Student: The target is 2-amino-4-hydroxy-6-hydroxymethyldihydropteridine diphosphokinase.

Target sequence: MPRVYLSLGSNIGDRKAYLRAAIKILEAHGGIDLIKISSVYETEPEGYVNQRKFYNIVTEIEANLSPAELLGVCHFIEDILGRKRQVKWGPRVIDVDILLYGEEEVREPGIIIPHPEVLKRAFILVPLLEISPEKRTPSGVPIREFLDESLSQRAIRIGNLKD

Starting minibinder: VNFDDDDDDADNLLIMRNLKGKLGVSAARKFFKGKSKKISKSKLPKSKKKRLIKRLKKTFLKALQ

Folding the sequences together gives this model.
């Protein structure tokens, strides 16, 4: 079964509660075994002003699911947790993204793995390297080489999510 | 008991109510059964597994109300 890494983020409402709920839905899925969960990191939102800071985690799972099936689970979680104040096409309360799927490279409509941002963003790199410091890209490049001091400072550890 | 136990029941209730409301009782039941199976397979003591599954069932029934 492939070892998979997911990024989860929330900047709306009770951010930790949404992250906990997403993890509980993953954990309950018969095709998913939860292996590790990172600390919670606080990060600045990408783009324009007037957004709350994100709480971000990365989780390592084993998945007996194809990449397309796993993407379906990610979308399911985002959908059932919904949107704050029920605005049509408004922001979701939770983002769930596939970062890495075993050693595979996937380029299909709607799914790109490794995630295009996996080597670029502190909100991904910092929690990912916390739980898997020796992780490599499918091409064998150590992911830690992409985290420098400038990026490291952009993600602030605020505690654990686990009960 | 402690705050973690209370948060777990509240989280599960929120999830099951959302599933029931959006997808019907069968979706909430599937979540309950999936989580119960994971508890049963865990390394926890048998008596704790039984207690956790009983609490989860109580939460599931509450979500149906």
């Amino acid at each position: 079964m492939p070892r998979v890494y997911l990024s989860l983020g929330s900047n709306i409402g009770d951010r930790k509660a949404y992250l906990r709920a997403a993890i509980k839905i993953l954990e309950a899925h018969g095709g998913i075994d939860l292996i590790k969960i990172s600390s919670v990191y606080e990060t600045e939102p990408e783009g324009y002003v007037n957004q709350r800071k994100f709480y971000n985690i990365v989780t390592e799972i084993e998945a007996n699911l194809s990449p397309a099936e796993l993407l379906g689970v990610c979308h399911f979680i985002e959908d059932i947790l919904g949107r704050k104040r029920q605005v049509k096409w408004g922001p979701r309360v939770i983002d769930v993204d596939i970062l890495l799927y075993g050693e595979e490279e996937v380029r299909e409509p709607g799914i790109i793995i490794p995630h295009p941002e996996v080597l670029k963003r502190a909100f991904i790199l910092v929690p990912l390297l916390e739980i898997s410091p020796e992780k490599r890209t499918p091409s064998g490049v150590p992911i830690r080489e992409f985290l420098d001091e400038s990026l490291s400072q952009r993600a602030i550890r605020i505690g654990n999510l686990k009960d | 008991v402690n705050f973690d136990d209370d948060d777990d029941d509240a989280d599960n209730l929120l999830i099951m109510r959302n599933l029931k409301g959006k997808l019907g009782v069968s979706a909430a039941r599937k979540f309950f059964k999936g989580k119960s199976k994971k508890i049963s397979k865990s390394k926890l003591p048998k008596s704790k597994k039984k207690r956790l599954i009983k609490r989860l069932k109580k939460t599931f029934l509450k979500a149906l109300q």

All structures and binding outcomes here are computed predictions, not measurements.

The first trial puts arginine in place of the binder's Lys35, which sits in helix 2 and only grazes target Lys24, Glu27 and Ala28. Is predicted binding better or worse?

Tutor: Far better, and this variant becomes the parent, the design that further substitutions build on. Arg35 forms a salt bridge with target Glu27 and rests against Lys24 despite their like charges. Binder Asp7 also gains a salt bridge to target Arg20. The contacts alone do not establish what causes the gain.

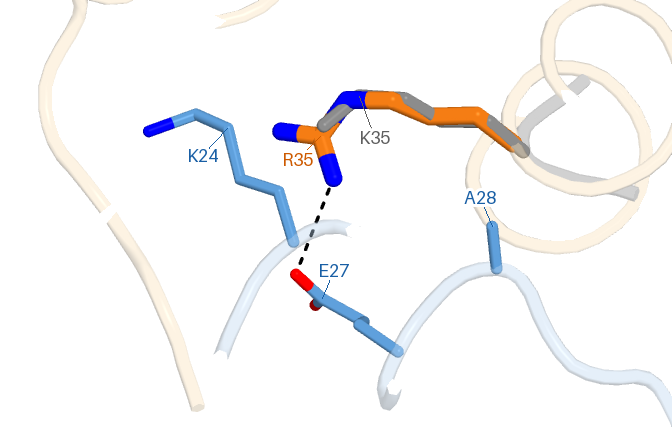
Arginine (orange) in place of binder Lys35 (gray), with target Lys24, Glu27 and Ala28 in blue. Each close-up shows one of several predicted models, with close polar atoms joined by dashes; only those that persist from model to model count as bonds in the text.

Student: Binder Asp11, in helix 1, forms salt bridges with target Arg20 and Lys24. With tyrosine in its place, is binding expected to be tighter or looser?

Tutor: Far looser. The variant has no reliable placement on the target. A bulky, neutral ring probably cannot stand in for a carboxylate beside these positive side chains.

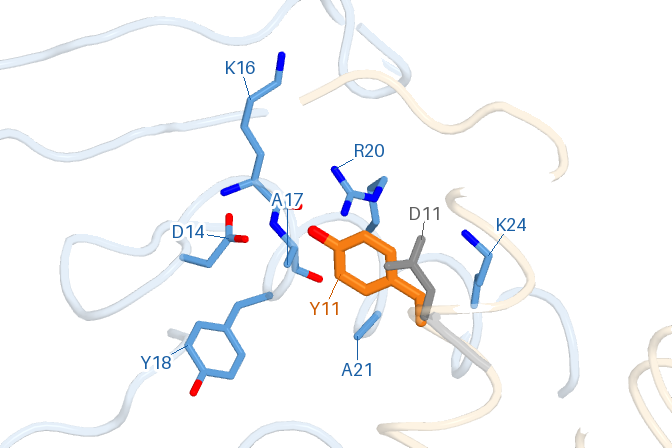
Tyrosine in place of Asp11, overlaid on the parent's pose, near target Arg20 and Lys24.

Student: What does tyrosine in place of Phe31 do to affinity? That helix 2 ring lies against target Lys24, Ile25 and Ala28.

Tutor: It raises predicted affinity and is carried forward. Tyr31 keeps an aromatic ring against target Ile25 and Ala28, though no longer against Lys24. The contacts do not explain why the added hydroxyl helps.

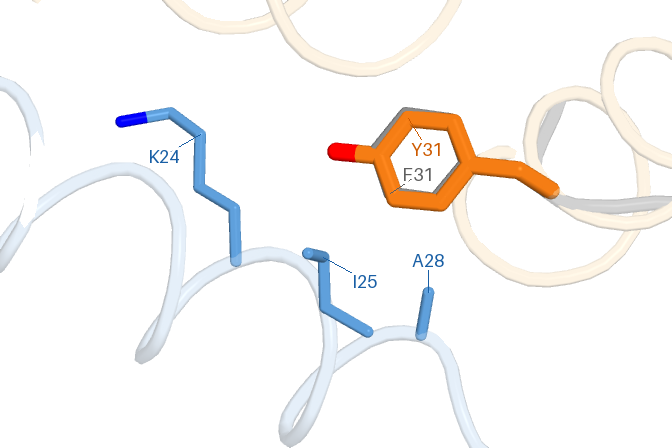
Tyrosine in place of Phe31, with target Lys24, Ile25 and Ala28.

Student: Binder Leu19, in helix 1, nestles against target Phe76 and Ile80. True or false: aspartate in its place would cost some binding.

Tutor: True, and the predicted loss is large, with no dependable bound arrangement. Aspartate likely removes hydrophobic contact while bringing a charge to a surface that cannot compensate for its lost water.

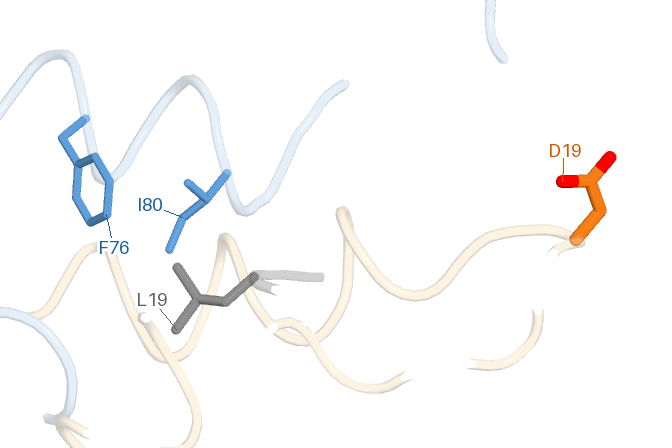
Aspartate in place of Leu19, overlaid on the parent's pose, with target Phe76 and Ile80.

Student: Does glutamine in place of Tyr31, the ring against target Ile25 and Ala28, improve or worsen binding?

Tutor: It greatly worsens modelled binding, and where the binder sits becomes uncertain. Since phenylalanine and tyrosine both fit here, this patch seems to prefer a broad ring to a flexible, polar amide.

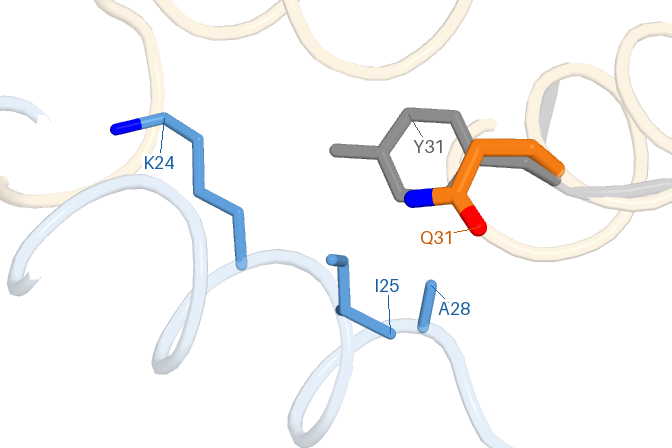
Glutamine in place of Tyr31, overlaid on the parent's pose, with target Lys24, Ile25 and Ala28.

Student: Binder Ile15, in helix 1, fits against target Ala21, Lys24 and Ile25. Does leucine in its place bind better or worse than the parent?

Tutor: Far worse, by prediction, and no trustworthy pose emerges. Leucine has the same size and similar hydrophobicity but branches farther from the backbone, so the site may depend on isoleucine's particular shape.

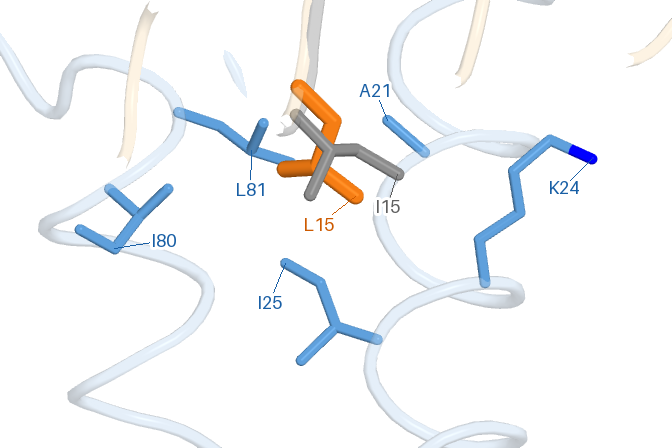
Leucine in place of Ile15, with target Ala21, Lys24, Ile25, Ile80 and Leu81.

Student: Take glutamate in place of Arg35, which pairs with target Glu27 and leans on Lys24. Does that variant hold more tightly or more loosely?

Tutor: It is predicted to hold far more loosely. Glu35 only brushes target Ala28. Elsewhere, binder Asp11 loses its salt bridge to target Lys24, Tyr31 its contact with target Ile25, and Lys38 its hydrogen bond to the target backbone at His29. Repulsion from Glu27 may unsettle the wider interface.

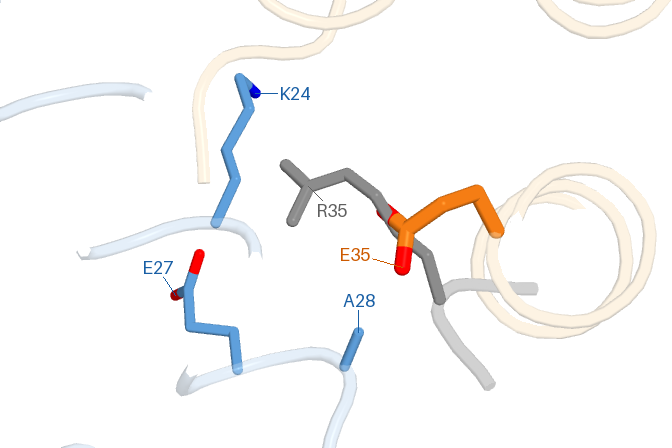
Glutamate in place of Arg35, with target Lys24, Glu27 and Ala28.

Student: Binder Asp7, in helix 1, has a salt bridge to target Arg20. Tell me what asparagine in its place does to affinity.

Tutor: It raises computed affinity, giving a new parent. Asn7 still lies against Arg20, without the salt bridge. A charge is apparently unnecessary here, though the contacts do not show why the neutral amide does better.

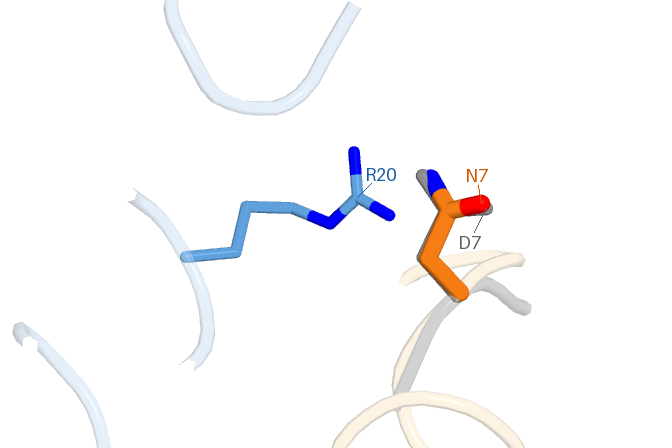
Asparagine in place of Asp7, with target Arg20.

Student: True or false: methionine in place of Leu14, a helix 1 residue that just reaches target Ala21, would weaken binding.

Tutor: False; predicted binding is about the same, and the parent stays. Met14 settles against target Tyr18 and Leu81. Binder Asn18 and Arg35 gain hydrogen bonds to the target backbone, while binder Val1 leaves target Glu27. These changes seem to bring no net benefit.

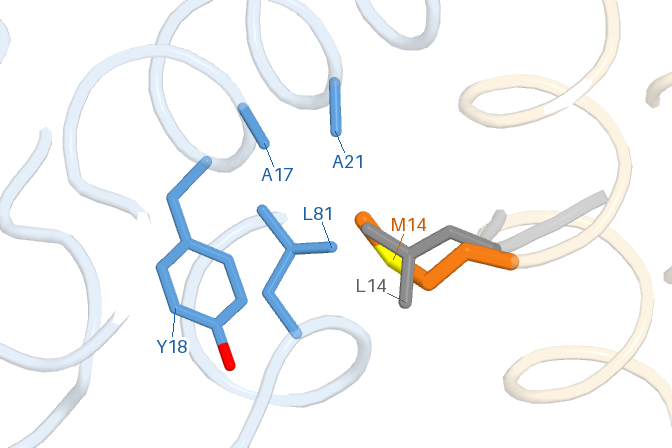
Methionine in place of Leu14, with target Ala17, Tyr18, Ala21 and Leu81.

Student: Asp5, in the binder's opening loop, makes only glancing contact with target Lys24 and Lys162. Does proline in its place improve or worsen binding?

Tutor: It sharply worsens predicted binding. Pro5 has no lasting target contact, binder Asn7 comes away from target Arg20, and binder Val1 trades target Glu27 for Lys36. Proline's rigid backbone may redirect the loop, and losing a negative charge near the lysines could also matter.

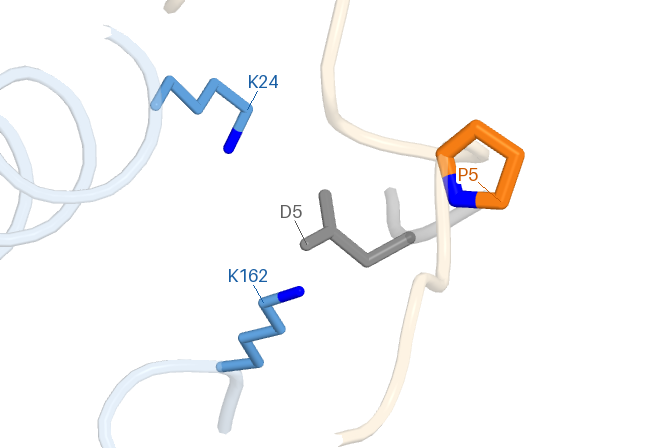
Proline in place of Asp5, with target Lys24 and Lys162.

Student: Is binding better or worse with tyrosine in place of Arg35, the neighbour of target Lys24 and Glu27?

Tutor: Far worse in the prediction, even though Tyr35 hydrogen-bonds to target Glu27 and presses against it and Ala28. The stiff ring may be awkward to accommodate, but these contacts offer no clear explanation.

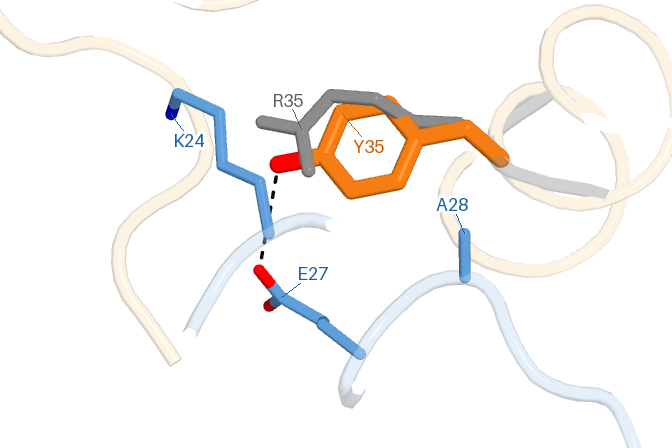
Tyrosine in place of Arg35, with target Lys24, Glu27 and Ala28.

Student: The binder's loop residue Asp4 has no consistent contact with the target. Does tyrosine in its place tighten or loosen binding?

Tutor: Neither; it is expected to bind about as well and is not kept. Tyr4 hydrogen-bonds to target Glu27, and binder Phe3 meets target Leu34 and Ile37. Binder Val1 and Asn7 lose contacts, however, so gains and losses may cancel.

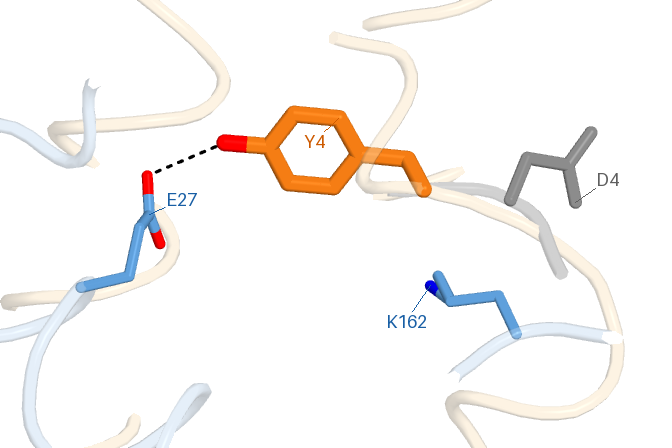
Tyrosine in place of Asp4, with target Glu27 and Lys162.

Student: What happens to affinity with leucine in place of Lys22, which reaches from helix 1 to target Ile80?

Tutor: Predicted affinity falls. Leu22 still touches Ile80, and binder Asn18 gains a hydrogen bond to that residue's backbone. But binder Leu23 parts from Ile80, and the backbone of binder Asn2 loses its hydrogen bond to target Lys162. Those indirect losses might explain the drop.

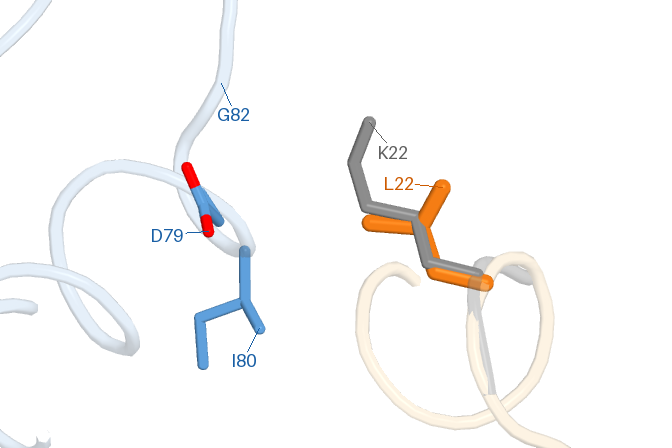
Leucine in place of Lys22, with target Asp79, Ile80 and Gly82.

Student: Binder Asn18, in helix 1, also rests on target Ile80. True or false: valine in its place would cost binding.

Tutor: True, modelled binding is weaker. Val18 keeps the Ile80 contact and binder Lys22 gains a hydrogen bond to that residue's backbone, so the contacts give no obvious cause. Valine's low preference for helices is one possibility.

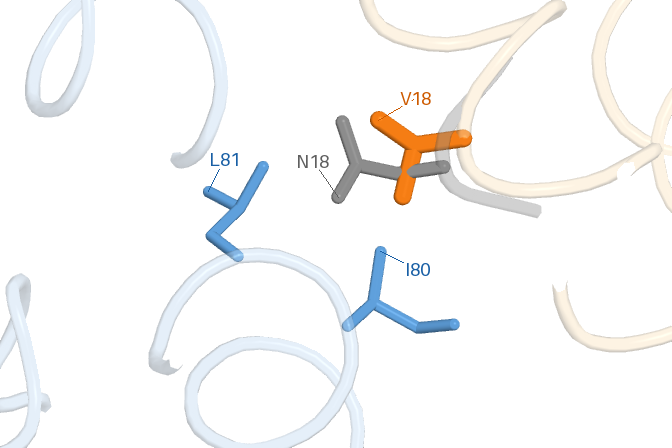
Valine in place of Asn18, with target Ile80 and Leu81.

Student: Does arginine in place of Ile15, set among target Ala21, Lys24 and Ile25, improve or worsen binding?

Tutor: It severely worsens predicted binding, leaving no convincing docked position. A long, positive side chain probably suits neither this largely nonpolar site nor the nearby Lys24. As with leucine, shape may matter too.

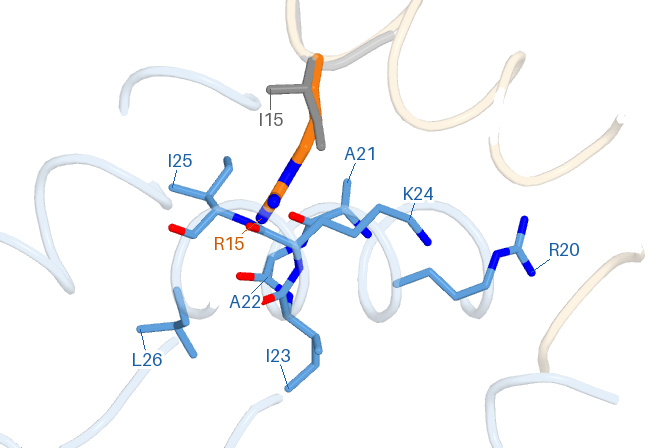
Arginine in place of Ile15, overlaid on the parent's pose, with target Arg20 through Leu26.

Student: With alanine in place of Arg35, which touches target Lys24 and pairs with Glu27, is binding better or worse?

Tutor: Neither; predicted binding looks about equal, and the parent keeps arginine. Ala35 merely skims target Ala28, so the salt bridge appears dispensable. Lysine, glutamate and tyrosine may each carry a penalty here that arginine and alanine avoid.

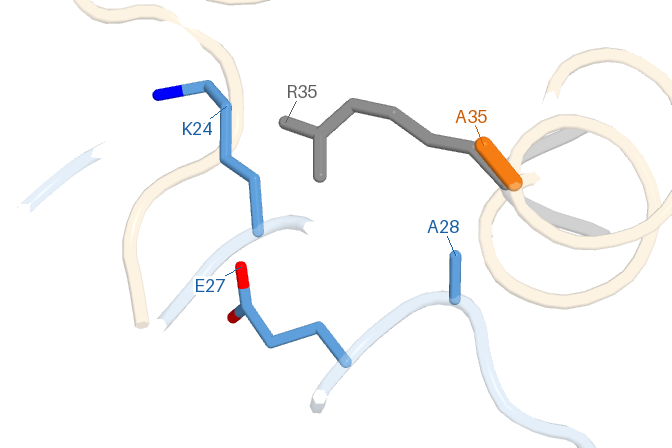
Alanine in place of Arg35, with target Lys24, Glu27 and Ala28.

Student: Which design ranks best overall?

Tutor: The one with asparagine in place of Asp7, tyrosine in place of Phe31 and arginine in place of Lys35. It is predicted to bind far better than the start, and its interface is modelled with confidence.

Its sequence: VNFDDDNDDADNLLIMRNLKGKLGVSAARKYFKGRSKKISKSKLPKSKKKRLIKRLKKTFLKALQ

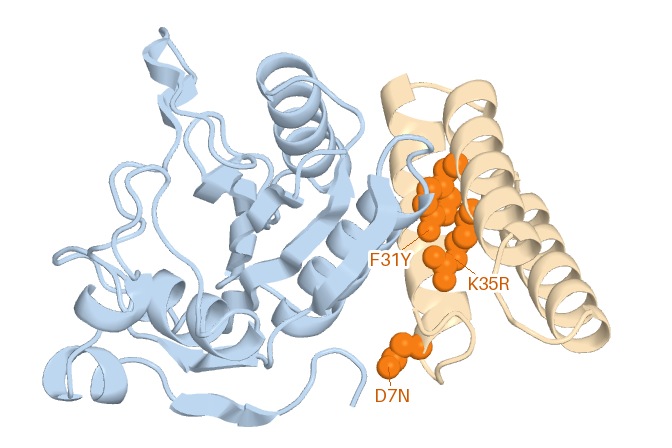
The whole final complex, with the target pale blue, the binder pale orange and the side chains that differ from the start as orange spheres.

Student: What does this target want from a binder?

Tutor: The predictions favor a closely fitted hydrophobic centre. That means binder Ile15 against target Ala21, Lys24 and Ile25, binder Leu19 against target Phe76 and Ile80, and an aromatic ring at position 31, preferably tyrosine, over target Ile25 and Ala28. Beside it, they favor aspartate at 11 to pair with target Arg20 and Lys24, neutral asparagine at 7, and arginine or alanine at 35. Binder Asp8, Leu23 and Lys38 also contact the target, though no trial tests them.

The predictions tolerate methionine at binder position 14 and tyrosine at 4. They weigh against valine at 18 and leucine at 22, and strongly against proline at 5, tyrosine at 11, aspartate at 19, glutamine at 31, glutamate or tyrosine at 35, and arginine or even leucine at 15.